Biochemist: An arginine on a helix of our target, bacterial 6,7-dimethyl-8-ribityllumazine synthase, meets an aspartate, a tyrosine and a methionine of the starting 68-residue minibinder.

The target sequence is: MPTTIRGEIQGAGLRIGIVAARFNEVVTDRLLQGALKALAEVGVREEDIEVVRVPGAFEVPFAADLLAGRGRFDAIVCLGAIVRGETQHHEFIARAVFSALQQIQLTRHIPVALGILTTDNLEQALQRSRDDTGNKGYEAARVAIECAQLHRQLG

The binder starts as: MISKNITLEEYFEYVKKYKDENPELVLKSIKEEKSDVYAFFYKSEKSKSAPAAYVYDKKRKILMVARN

Here is the predicted structure of the unmutated complex.
Amino acid sequence: MPTTIRGEIQGAGLRIGIVAARFNEVVTDRLLQGALKALAEVGVREEDIEVVRVPGAFEVPFAADLLAGRGRFDAIVCLGAIVRGETQHHEFIARAVFSALQQIQLTRHIPVALGILTTDNLEQALQRSRDDTGNKGYEAARVAIECAQLHRQLG
Amino acid sequence: MISKNITLEEYFEYVKKYKDENPELVLKSIKEEKSDVYAFFYKSEKSKSAPAAYVYDKKRKILMVARN
Repeated sequence: MPTTIRGEIQGAGLRIGIVAARFNEVVTDRLLQGALKALAEVGVREEDIEVVRVPGAFEVPFAADLLAGRGRFDAIVCLGAIVRGETQHHEFIARAVFSALQQIQLTRHIPVALGILTTDNLEQALQRSRDDTGNKGYEAARVAIECAQLHRQLG
Repeated sequence: MISKNITLEEYFEYVKKYKDENPELVLKSIKEEKSDVYAFFYKSEKSKSAPAAYVYDKKRKILMVARN
């Protein structure tokens, strides 16, 4: 039987950076609450979490790269909402942001968990930021913890 | 918009005020869930997309007004 290596979702002793966009503040506040709830549930201490706020999703990679470059975090959680508007730019913004975040993860060798919503309307964004385990911020925080533990095992 | 220290009764008053100020919008129903209360304002009875939502967080006692 091959050896299987998995990161446990156990956050004690981990330091987590969060980059949270402000634009679509109702949605992004709910994503932040979801992420914080997940981190607390898995044992991350409040003093081991740093939250950086940026204007919108486009600025998230800039702050994530700064946090990742400091070498003090076990993972970065990125939160934001890109809701389809009257222009067609939302798709291009989302692709640019996601590509940059992946590049940061691979070049800095630190997990960068994606909790940025891309939705067609406000209802979908509010649905994915509800106070339950389907909250995208909650999910992203748990991904960050699992990957941080995996990194410790494989690093 | 996020407003703190709002009672559920005050939430309903804000919802009614917004409805009165925007009579062209349709408030189909107010949805009360375990943690939140939602009021979605639609452009028409048949619209599936809401330009505004009034959301109440019951635990934190905050009103959240979202617009698209």

Structural biologist: That is target R30, and the binder's strands also cover the target's hydrophobic V26, L122 and L126. Every structure and binding outcome here is a computational prediction, and none comes from an assay. Each trial mutates the parent, meaning the best binder so far.

Biochemist: What does P51K+N68Q do?

Structural biologist: Predicted affinity rises, and both mutations stay. At the binder's tail, N68 only grazes the target, whereas the longer Q68 hydrogen-bonds to the backbone of target R84. Binder A50 also gains a backbone hydrogen bond to target E123. Position 51 makes no lasting contact either way, so glutamine's reach is a plausible but unisolated cause.

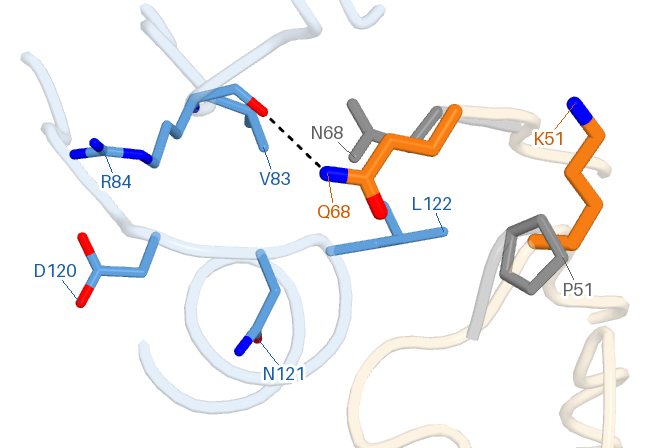
N68Q and P51K near target V83, R84 and L122, with old side chains gray, new ones orange and target residues blue. These views use one predicted model apiece and draw its polar contacts as dashes; the discussion ignores those that don't recur across predictions.

Biochemist: And S3V+S35N+D36S+I62Y?

Structural biologist: Predicted affinity is higher, making this the parent. Binder loop residue N35 packs and hydrogen-bonds with target D131, which serine hardly reaches. That may outweigh the salt bridge to target R30 lost through D36S. Neither V3 nor Y62 holds a contact with the target.

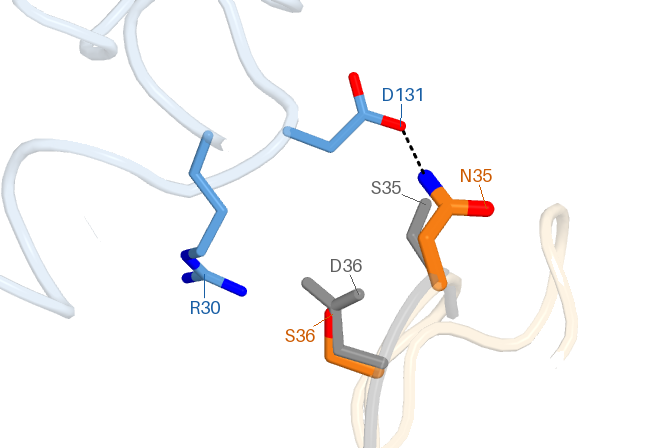
S35N and D36S with target R30 and D131.

Biochemist: How about I2R+E33R+A50L+A53V?

Structural biologist: Predicted affinity falls sharply, and no reliable binding pose emerges. In the parent, I2 rests against target E25 and D29, and E33 pairs with target R130. E33R would turn that attraction into repulsion, though any of the four mutations could contribute.

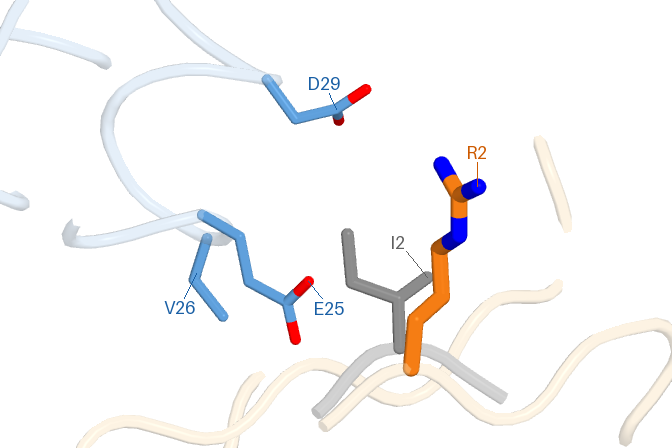
I2R laid onto the parent's pose, near target E25, V26 and D29.

Biochemist: What comes of F40L+R60L?

Structural biologist: Predicted affinity is much lower, with the binder's placement uncertain. The parent's F40 lies against target E123 and L126, while its R60 forms a salt bridge with target D29. Leucines would supply neither the broad ring nor the charge.

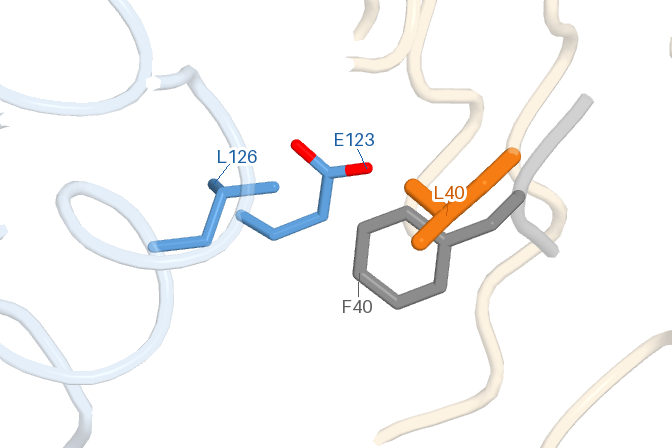
F40L beside target E123 and L126.

Biochemist: What about I2T+Q68N?

Structural biologist: The pair is expected to reduce affinity. The smaller, polar threonine gives up isoleucine's packing, and neighboring binder M1 loses its backbone hydrogen bond to target E25. Shortening binder residue 68 also removes the bond to target R84.

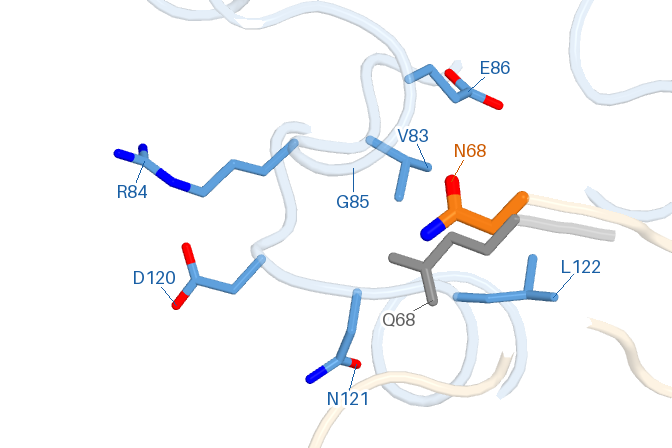
Q68N near target V83, R84, G85 and E86.

Biochemist: How does I2L+A52R fare?

Structural biologist: Predicted affinity falls steeply. Leucine matches isoleucine in size but branches differently, and it fails to hold target E25 and D29. Binder M1 and N35 lose their hydrogen bonds to the target too. Binder R52, like the alanine before it, merely brushes target L122.

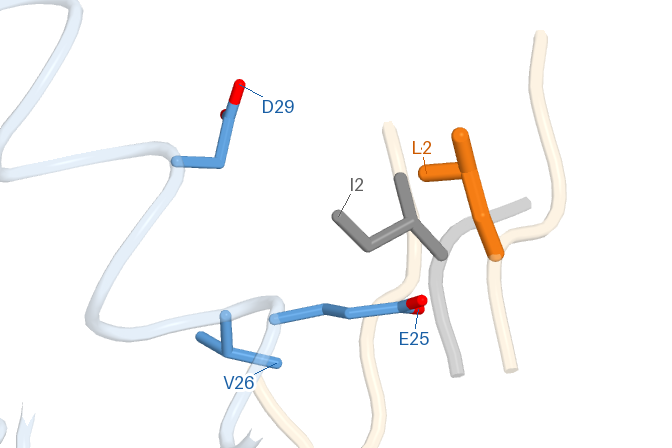
I2L with target E25, V26 and D29.

Biochemist: And M64L+A66R, on the fifth strand?

Structural biologist: Predicted affinity is far lower, without a dependable pose. Binder M64 normally spans target V26, D29 and R30, while binder A66 sits against target V26 and L122. A long, charged arginine probably fits poorly on that hydrophobic patch.

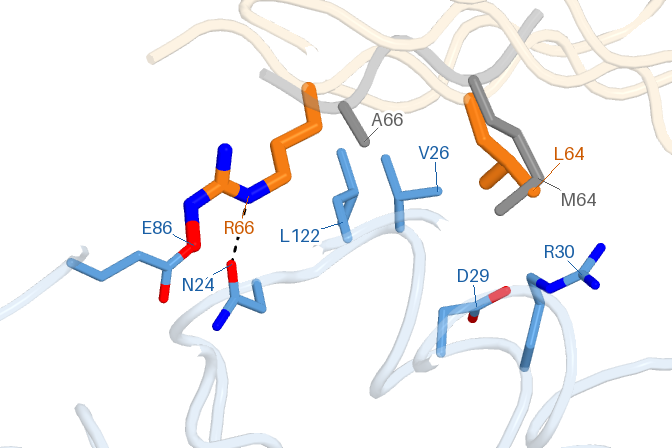
A66R and M64L near target V26, D29, R30 and L122.

Biochemist: What happens with I2T+E33D?

Structural biologist: There is a large fall in predicted affinity. Binder D33 keeps the salt bridge to target R130, but T2 again only skims target E25. The binder also loses its M1 hydrogen bond and M64's contact with target R30. The contacts don't clearly explain why the fall exceeds that of I2T+Q68N.

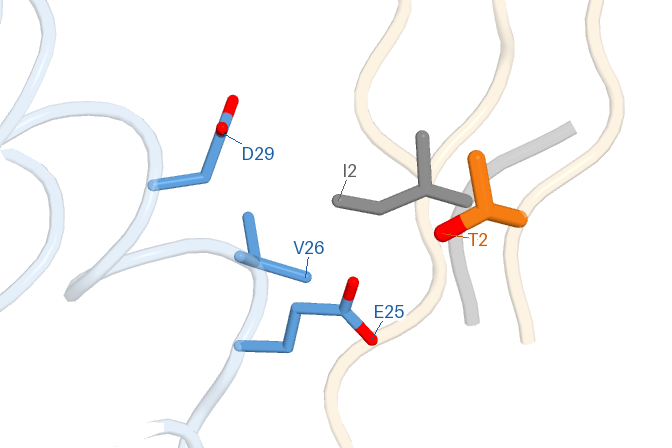
I2T beside target E25, V26 and D29.

Biochemist: Where does M1R+A66Y lead?

Structural biologist: It is expected to reduce affinity greatly, and no trustworthy complex results. Binder M1 bonds to target E25 through its backbone, which arginine could also do in principle. I therefore suspect the tyrosine of crowding target V26 and L122.

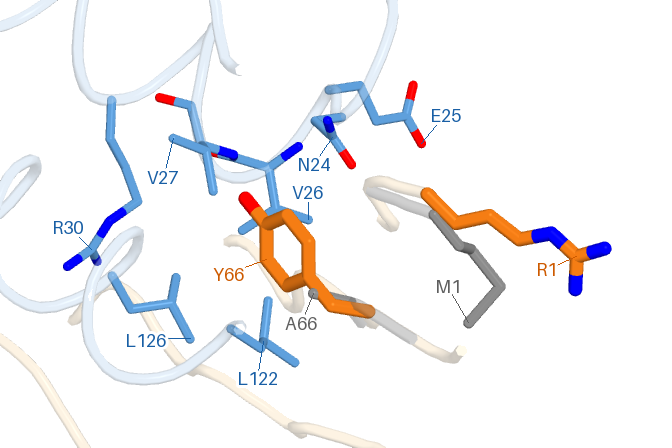
A66Y and M1R laid onto the parent's pose, near target E25, V26 and L122.

Biochemist: What about A52I+M64E?

Structural biologist: Predicted affinity is much lower. Binder E64 gains a salt bridge to target R30 and still touches target V26, but methionine's wider packing is gone. The binder's I2 lets go of target D29, and its N35 of target D131, while I52 hardly engages. A new charge pair apparently cannot repay those losses.

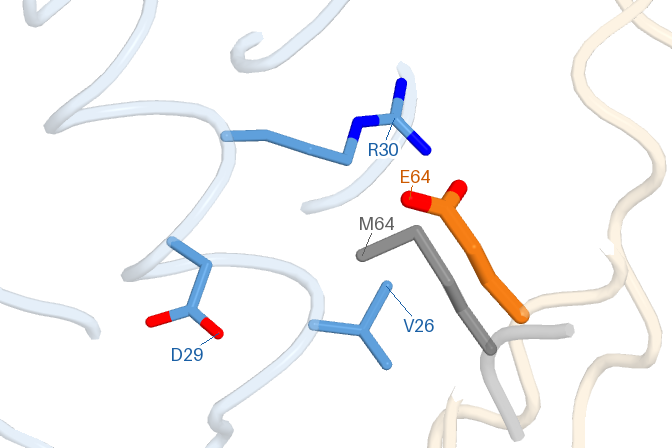
M64E with target V26, D29 and R30.

Biochemist: And M1D+A50R+V55A+K59R?

Structural biologist: Predicted affinity falls a long way, leaving no credible pose to inspect. V55A would shrink the binder's cover over target L126, and A50R might disturb the loop whose backbone bonds to target E123. The four effects can't be separated.

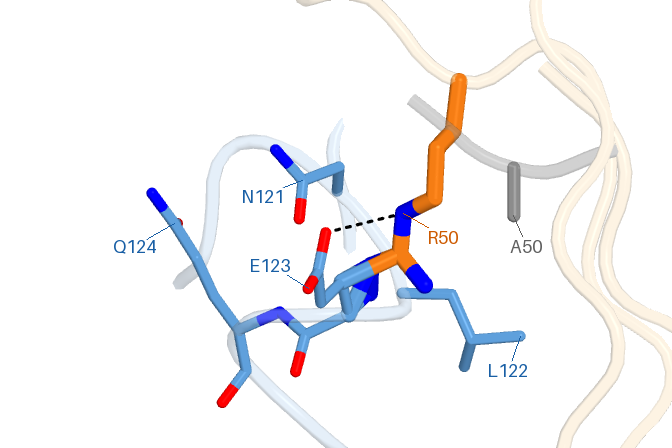
A50R near target N121, L122, E123 and Q124.

Biochemist: What does A53L+A66I give?

Structural biologist: Far lower predicted affinity, and an unresolved binding mode. Both of these binder alanines sit against target L122. The replacements are still hydrophobic, which suggests that the trouble is bulk where the strands lie close to the target.

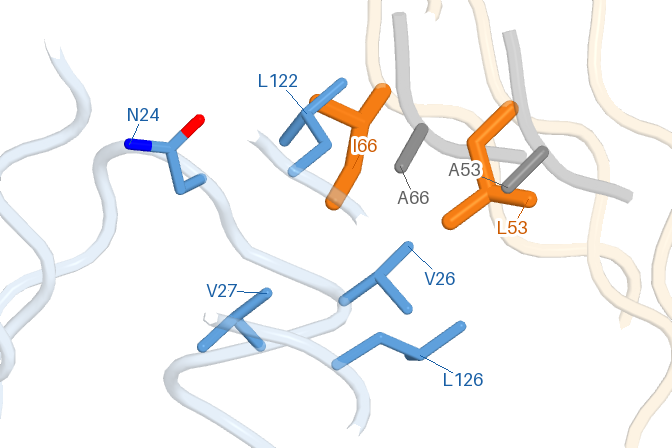
A66I and A53L near target V26, L122 and L126.

Biochemist: How about Y42K+S49H?

Structural biologist: This is expected to enhance affinity, and it becomes the parent. Binder loop residue H49 rests on target N121, as serine does. Y42K removes a hydrogen bond to target E123, and although K42 finds no stable partner there, binder K28 now forms a salt bridge with that glutamate. The binder also gains E33 packing against target R130 and loses A53 packing against target L122. The benefit may thus be indirect.

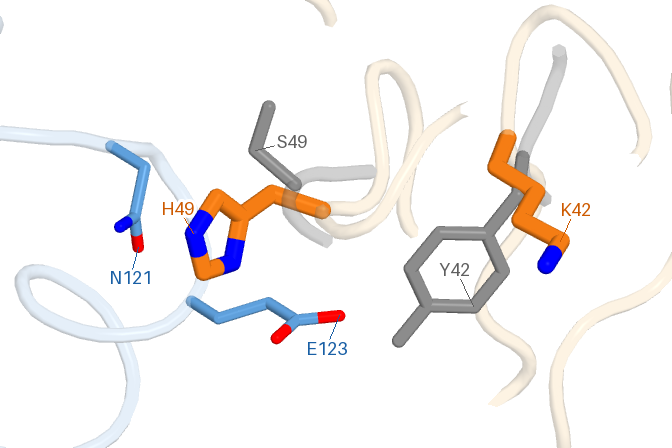
S49H and Y42K with target N121 and E123.

Biochemist: What follows from I2E+F40L+H49D+A66I?

Structural biologist: Predicted affinity falls heavily, and the binder cannot be placed with confidence. I2E would put an acid beside target D29, F40L removes the ring over target L126, and A66I again adds bulk at target V26 and L122. Each is a possible cause.

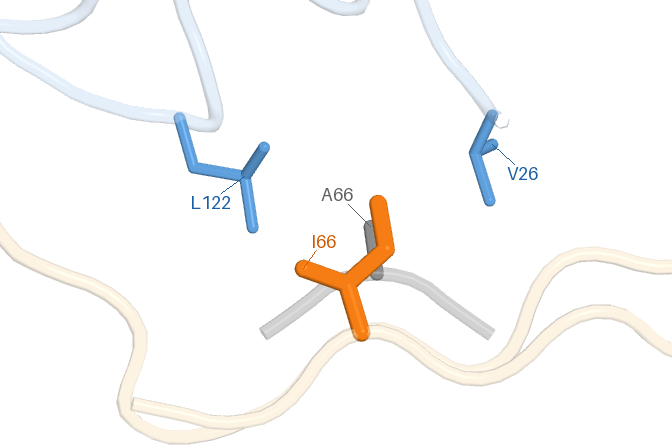
A66I beside target V26 and L122.

Biochemist: And I2L+K51N+A52I+V55I?

Structural biologist: Predicted affinity is lower. Binder I55 still covers target L126, and binder positions 51 and 52 remain marginal. The hydrogen bond from binder N35 shifts to the backbone of target D131. The likelier cost is on the binder's first strand, where L2 loses target D29 and M1 loses target E25.

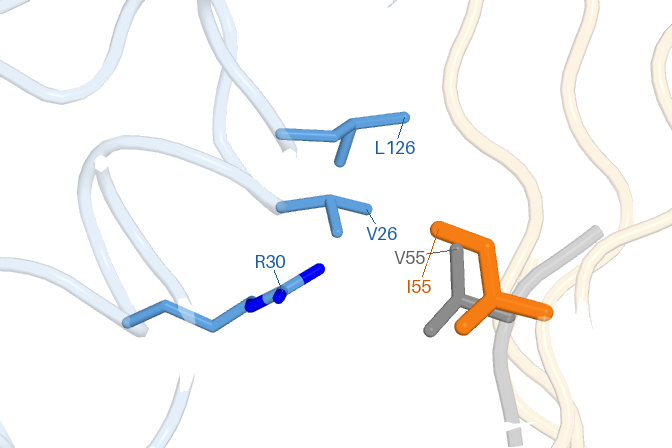
V55I with target V26, R30 and L126.

Biochemist: How does K51N+M64H compare?

Structural biologist: It is expected to reduce affinity substantially. Binder H64 touches target E25 and V26, abandoning methionine's contacts with target D29 and R30. The binder's M1 and A50 hydrogen bonds and I2 packing disappear too. Position 51 stays peripheral, so I infer that a rigid ring substitutes poorly for flexible methionine.

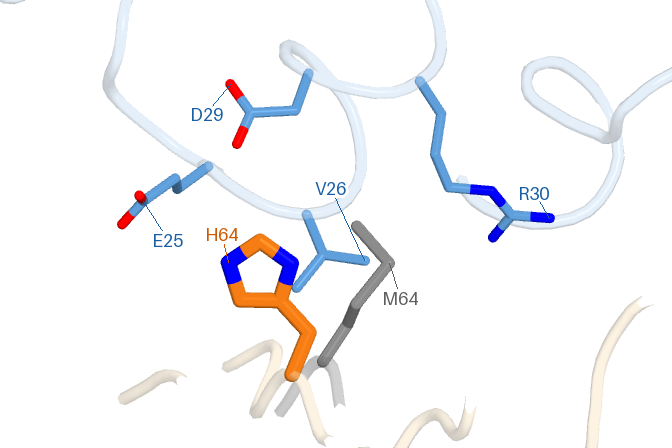
M64H near target E25, V26, D29 and R30.

Biochemist: What about E33H+R60Y?

Structural biologist: Predicted affinity is far lower, with no convincing pose. In the parent, these loop residues form salt bridges with target R130 and D29, respectively. Largely neutral rings are unlikely to replace either pairing.

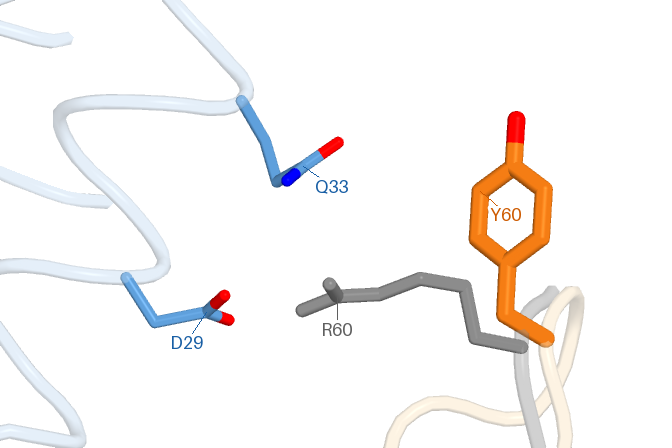
R60Y beside target D29 and Q33.

Biochemist: Which design is best overall?

Structural biologist: The one carrying S3V+S35N+D36S+Y42K+S49H+P51K+I62Y+N68Q. Its predicted affinity is much higher than the starting binder's, and its interface is modelled with confidence.

Its sequence is: MIVKNITLEEYFEYVKKYKDENPELVLKSIKEEKNSVYAFFKKSEKSKHAKAAYVYDKKRKYLMVARQ

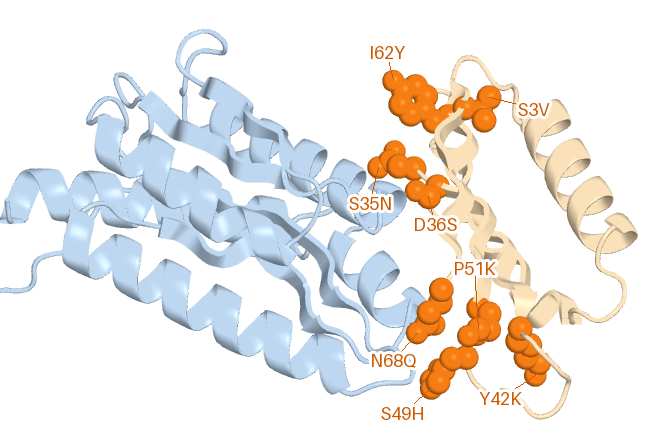
The whole final complex, with the target pale blue, the binder pale orange and side chains that differ from the start as orange spheres.

Biochemist: So what does this target want from a binder?

Structural biologist: The predictions favor a close hydrophobic fit over target V26, L122 and L126, supplied by the binder's flexible M64, small A66, aromatic F40 and compact V55. Binder Y38 hydrogen-bonds to target R30, and binder I2 packs against target D29, apparently helping the M1 backbone hold target E25.

Around that center, they favor complementary charges: binder K28, E33, K59 and R60 pair with target E123, R130, D131 and D29, respectively. They also favor amides long enough to hydrogen-bond, with binder N35 reaching target D131 and binder Q68 reaching the backbone of target R84.

They argue against enlarging binder position 66, replacing I2 or M64, or giving up the F40 ring or the loop salt bridges. Since every trial combines mutations, each single-position preference remains an inference.